Scientist: How can a nanobody grip a hydrolase from an Acidimicrobiaceae bacterium at a site that mixes greasy side chains, charged groups and exposed backbone?

The target is: MIKKRVYIFDIDDTLIIHTQDQNDYYKMDNDGTLEGLIQHLEKDGVYIYTNGTYGHGVGVVENLKIGKHVIEIFARDTIPFMKPYAESFDYVKSKIQEQMQDFTIEYLFFDDLLDNLRTAKGIGWTTIWINPNASSKERYVDYSFSNIYQALLYFNLKKL

The starting nanobody is: QVQLVESGGGLVQAGDSLRLSCAASGLTSRLYKMGWFRQAPGREREFVASITYSKKTDYGTDSVKGRFAISRDNAKNTMYLQMNSLKPEDTAVYYCAAVRSLRDSDEYDYWGQGTQVTVSS

Colleague: It has to cover nonpolar surface while giving buried polar groups a partner. All structures and outcomes here are computed predictions, not measurements. Numbering runs sequentially along each chain rather than following an antibody scheme.

Scientist: What about serine in place of the binder's Arg30, tyrosine in place of Arg100 and aspartate in place of Leu102?

Colleague: Arg30, in CDR1, touches target Thr78. In CDR3, Arg100 meets target Glu72, while Leu102 nestles among target Val61, Gly67, Val70 and Ile73. Predicted affinity is far lower, with no reliable pose. Burying a charge in that greasy patch is a plausible cause, though not isolated.

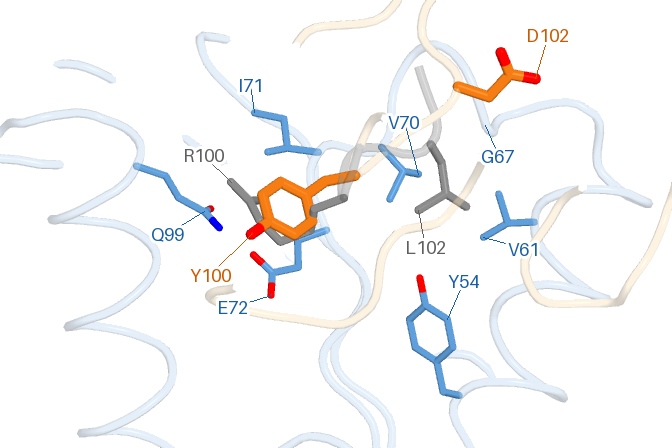
Aspartate replacing Leu102 and tyrosine replacing Arg100 near target Val61, Val70 and Glu72, with old side chains gray, new ones orange and target residues blue. In every panel, a dashed line is a polar contact in that particular model; only those that persist from model to model count as bonds in the text.

Scientist: And methionine in place of Arg30, with isoleucine in place of Tyr53?

Colleague: Arg30 meets target Thr78, and Tyr53, in CDR2, lies against the target's helical Tyr54, Gly55 and Val58. The pair is expected to hurt badly, and the placement becomes uncertain. Perhaps a flat ring covers glycine better than a branched chain does.

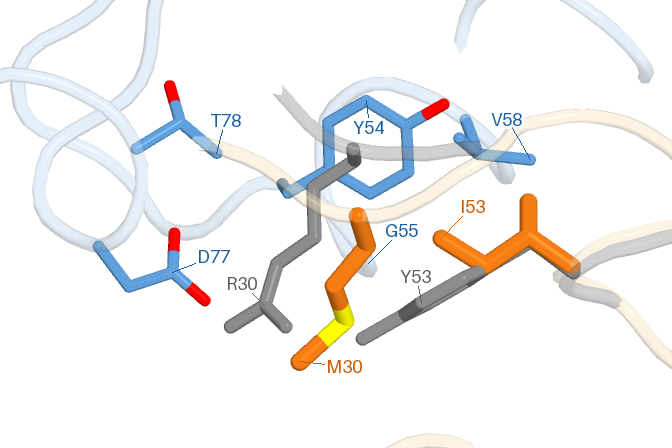
Methionine replacing Arg30 and isoleucine replacing Tyr53, overlaid on the earlier pose near target Tyr54, Gly55 and Thr78.

Scientist: Aspartate in place of Leu102, with alanine in place of Arg103?

Colleague: Their backbones hydrogen-bond to target Val70 and Gly67 respectively, and Arg103 also touches target Lys68, His69 and Ile71. This is predicted to be severely damaging, leaving no dependable pose. Aspartate is again a suspect.

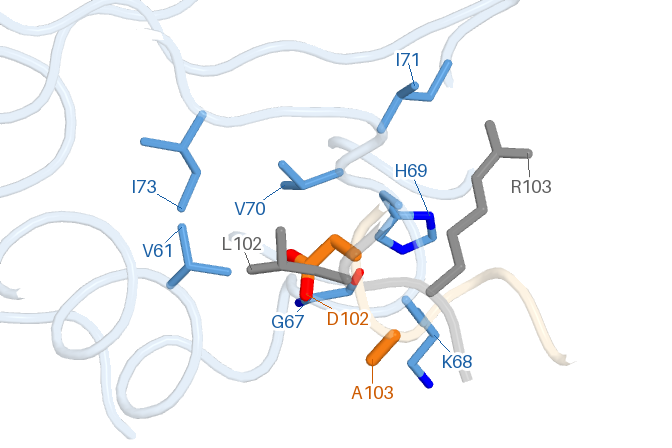
Aspartate replacing Leu102 and alanine replacing Arg103, overlaid on the earlier pose near target Gly67 and Val70.

Scientist: Leucine in place of Arg30, valine in place of Tyr53 and methionine in place of Leu102?

Colleague: Those positions meet the target's Thr78, Gly55 helix and Val61 patch respectively. Predicted affinity falls steeply. Without a trustworthy structure, the blame cannot be divided.

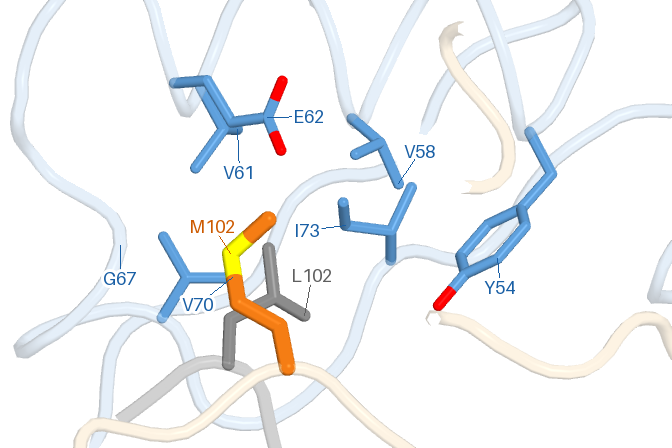
Methionine replacing Leu102 near target Val61, Val70 and Ile73.

Scientist: What does tyrosine in place of Arg103 do alone?

Colleague: The arginine lies along target Lys68, His69 and Ile71. Tyrosine is expected to hurt greatly, and no clear pose emerges. A rigid ring may not fit where a flexible chain can bend away.

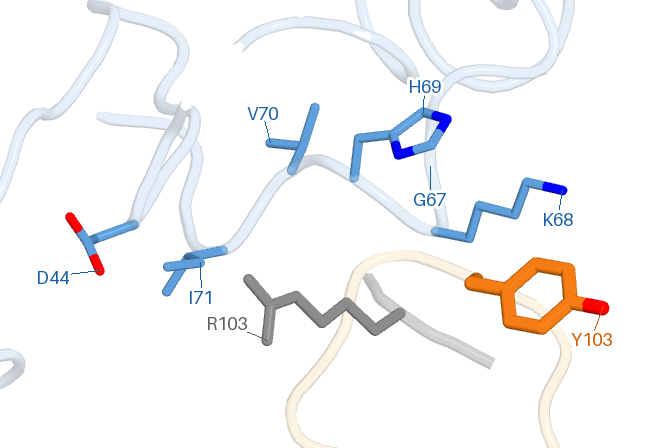
Tyrosine replacing Arg103 near target Lys68, His69 and Ile71.

Scientist: Leucine in place of Ser29?

Colleague: This CDR1 serine has no steady target contact. Predicted affinity is much lower and the pose is unresolved, which the contacts do not explain.

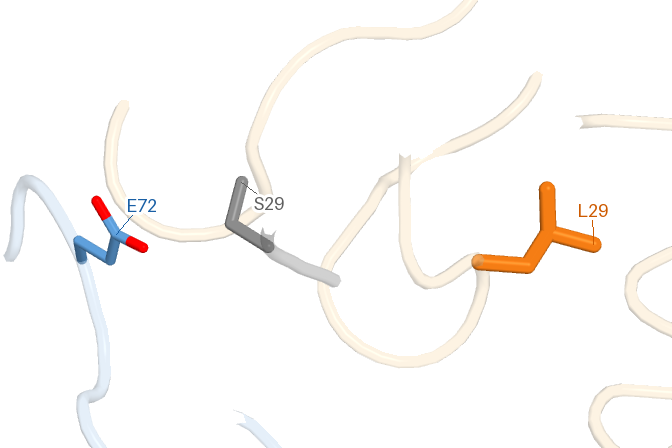
Leucine replacing Ser29, overlaid on the earlier pose with target Glu72.

Scientist: Alanine in place of Arg103, by itself?

Colleague: Besides its packing, Arg103 bonds backbone to backbone with target Gly67. The substitution is predicted to be advantageous, and this variant replaces the starting design as the current lead. Ala103 bonds to the backbones of target Gly67 and Val70, while Leu102 loses its Val70 contacts. Binder Ser101 and Arg30 gain bonds to the target backbone at Ile71 and Asp77 respectively. A small side chain probably lets the loop settle better.

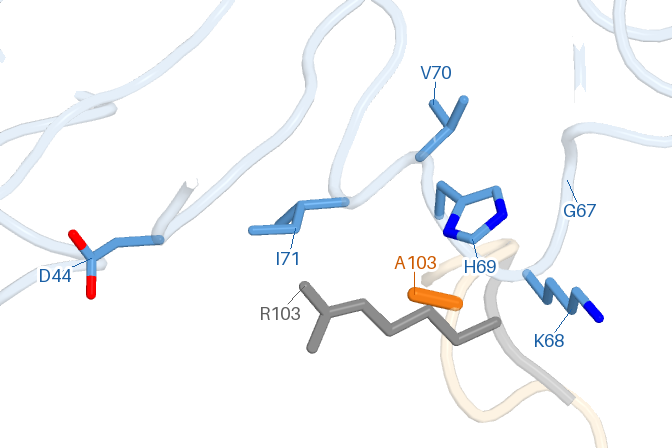
Alanine replacing Arg103 near target Gly67 and Val70.

Scientist: From there, glutamine in place of Leu102?

Colleague: Leucine now rests against target Val61, Gly67 and Ile73. Glutamine is predicted to be very damaging, with no credible pose. Even an uncharged polar group seems unsuited to this patch.

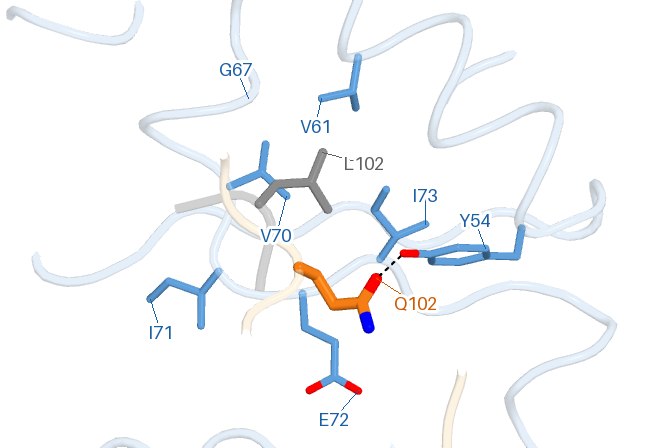
Glutamine replacing Leu102 near target Val61, Gly67 and Ile73.

Scientist: Phenylalanine in place of Tyr32, with aspartate in place of Tyr53?

Colleague: Tyr32 touches target Val58 and hydrogen-bonds to target Glu62, while Tyr53 covers target Tyr54 and Gly55. Predicted affinity drops sharply, and the placement is unreliable. Either losing the hydroxyl or trading a ring for a charge could be responsible.

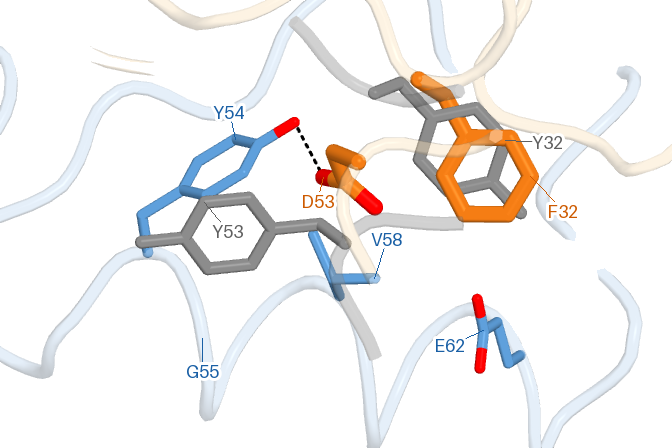
Phenylalanine replacing Tyr32 and aspartate replacing Tyr53 near target Tyr54, Val58 and Glu62.

Scientist: Valine in place of Ala103?

Colleague: Alanine's backbone holds target Gly67 and Val70. Valine is expected to hurt considerably, leaving no convincing pose. Branching so near the main chain may obstruct those bonds.

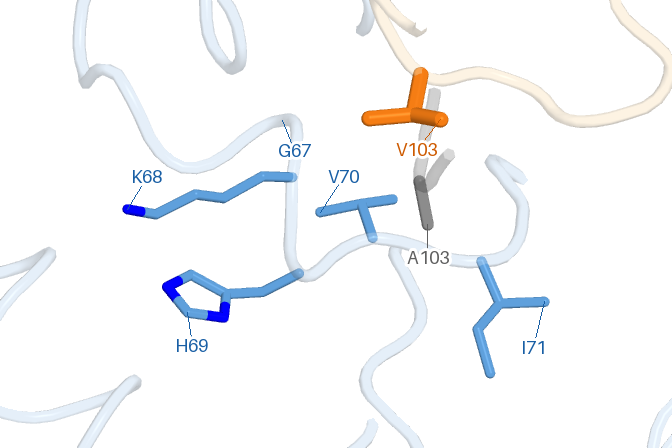
Valine replacing Ala103, overlaid on the earlier pose near target Gly67 and Val70.

Scientist: Alanine in place of Arg30, with isoleucine in place of Lys56?

Colleague: In the current lead, Arg30 touches target Tyr54 and Thr78 and forms a salt bridge with target Asp77. Lys56, in CDR2, only grazes target Glu62. Predicted affinity is higher, so both substitutions carry forward. Ala30 keeps just the Tyr54 contact, and Ile56 still only brushes Glu62. The salt bridge appears dispensable, but the contacts leave the gain unexplained.

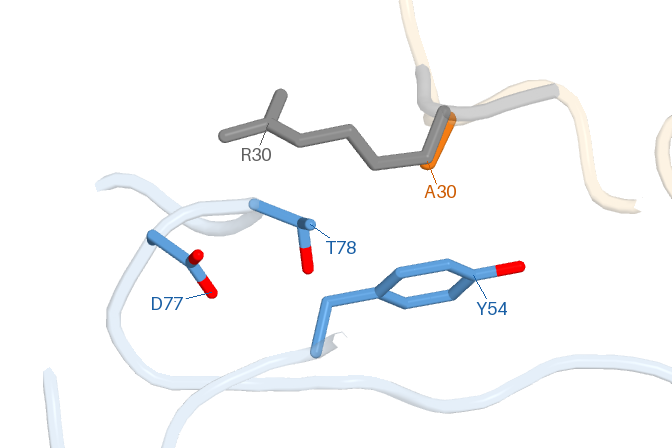
Alanine replacing Arg30 near target Tyr54, Asp77 and Thr78.

Scientist: Glycine in place of Ala30, threonine in place of Val99 and asparagine in place of Ser101?

Colleague: Ala30 touches target Tyr54, Val99 has no steady target partner, and Ser101 bonds to target Ile71's backbone. Together they are expected to help, and this becomes the current lead. Asn101 both packs against Ile71 and pairs with its backbone. Gly30 makes only glancing contact, and Thr99 nothing steady. Binder Ser29 now engages target Asp77 and Thr78, and Arg100 meets target Glu72, though Leu102 leaves target Val61. The loops may seat better, but no single substitution can take the credit.

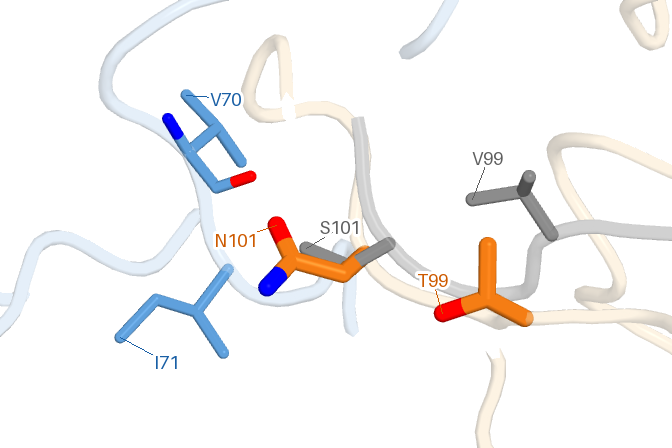
Asparagine replacing Ser101 and threonine replacing Val99, with target Val70 and Ile71.

Scientist: Tyrosine in place of Leu102?

Colleague: Here leucine contacts target Gly67, Val70, Glu72 and Ile73, and again bonds to Val70's backbone. Tyrosine is predicted to be strongly damaging. It reaches target Val58 and Val61, and its backbone bond shifts to target Ile71, while binder Tyr32 loses Val58 and its bond to target Glu62. The larger ring probably crowds Tyr32 out.

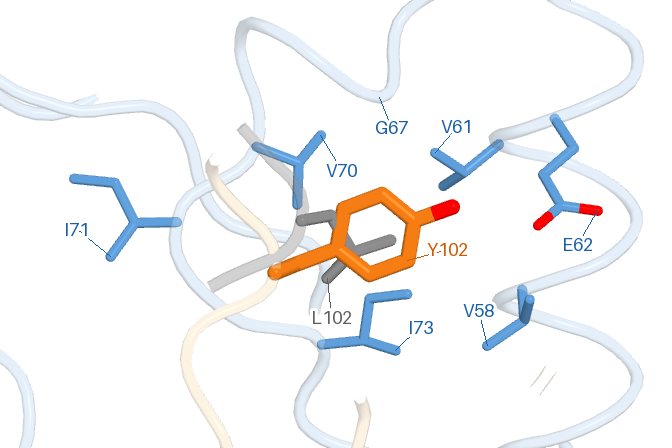
Tyrosine replacing Leu102 near target Val58, Val61 and Glu62.

Scientist: Tyrosine in place of Arg100, on its own?

Colleague: Arg100 leans on target Glu72. The substitution is predicted to be tolerated, with no clear gain, so the current lead stays. Tyr100 keeps that contact and adds target Ile71 and a hydrogen bond to target Gln99, but binder Ser29 loses its hold. Gains and losses may cancel.

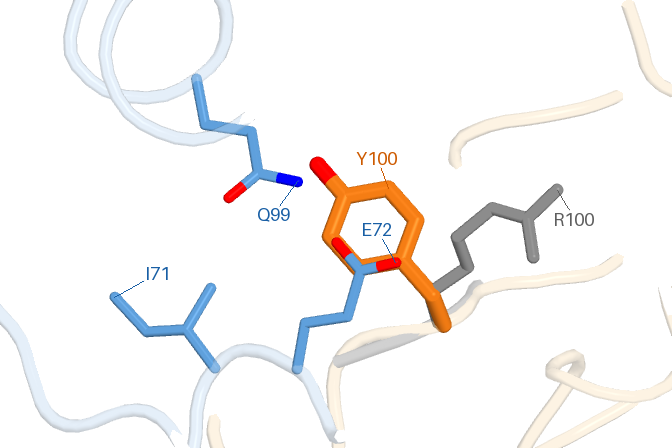
Tyrosine replacing Arg100 near target Ile71, Glu72 and Gln99.

Scientist: Tryptophan in place of Asn101?

Colleague: Asparagine sits against target Ile71 and pairs with its backbone. With tryptophan, predicted affinity is far lower. Trp101 touches target Ile71 and Gln99 but loses the backbone bond, and Leu102's bond moves from target Val70 to Ile71. The bulk seems to push the loop out of register.

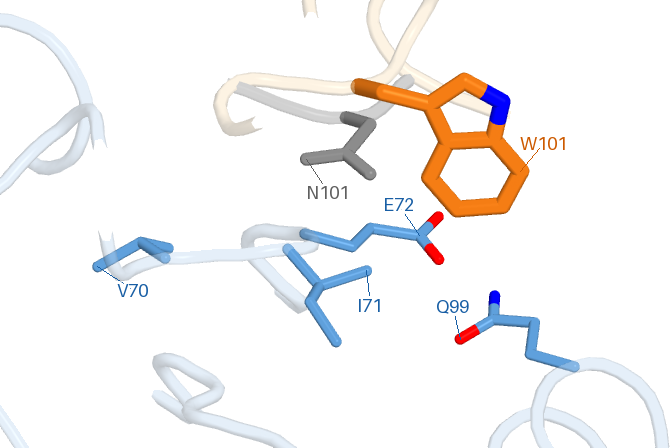
Tryptophan replacing Asn101 near target Val70, Ile71 and Gln99.

Scientist: And threonine in place of Asn101?

Colleague: The same contacts with target Ile71 are at stake. Predicted affinity is about unchanged, and asparagine stays. Threonine still touches Ile71 and bonds to its backbone, suggesting that another compact polar residue can serve.

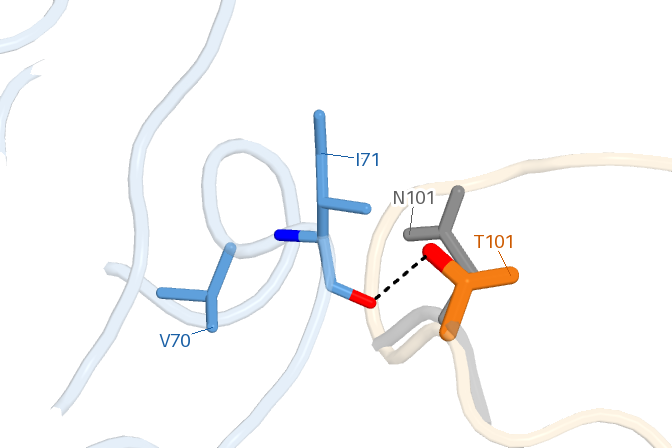
Threonine replacing Asn101 near target Val70 and Ile71.

Scientist: Isoleucine in place of Ser54, asparagine in place of Leu102 and tyrosine in place of Asp104?

Colleague: Binder Ser54 hydrogen-bonds to target Glu62, Leu102 fills the patch by target Ile73, and Asp104 skims target Lys68. The combination is expected to hurt severely, with no reliable pose. Losing the hydroxyl or making position 102 polar could each contribute.

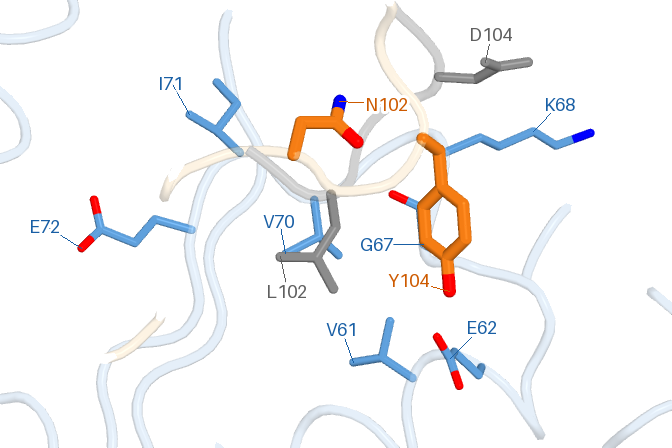
Asparagine replacing Leu102 and tyrosine replacing Asp104, overlaid on the earlier pose near target Lys68, Val70 and Glu72.

Scientist: Which design comes out best overall?

Colleague: The one carrying Gly30, Ile56, Thr99, Asn101 and Ala103. Its predicted affinity is far higher than the starting design's, and its interface is modelled with moderate confidence.

Its sequence is: QVQLVESGGGLVQAGDSLRLSCAASGLTSGLYKMGWFRQAPGREREFVASITYSKITDYGTDSVKGRFAISRDNAKNTMYLQMNSLKPEDTAVYYCAATRNLADSDEYDYWGQGTQVTVSS

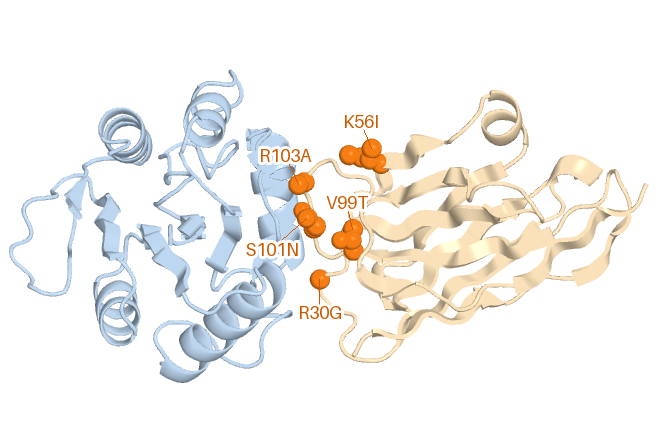
The final complex, with the target pale blue, the binder pale orange and side chains that differ from the start as orange spheres.

Scientist: So what does this target want from a binder?

Colleague: The predictions favor a CDR3 that pairs with the target backbone at Gly67, Val70 and Ile71, using a compact polar residue at 101, leucine at 102 and alanine at 103. Position 100 accepts arginine or tyrosine. They also favor keeping binder Tyr32 and Tyr53 against the target helix, with Tyr32 and Ser54 bonding to target Glu62, although those positions change only in combinations. The same caveat applies to a small residue at 30. They disfavor leucine at 29, tryptophan at 101, polar or aromatic side chains at 102, and valine or tyrosine at 103.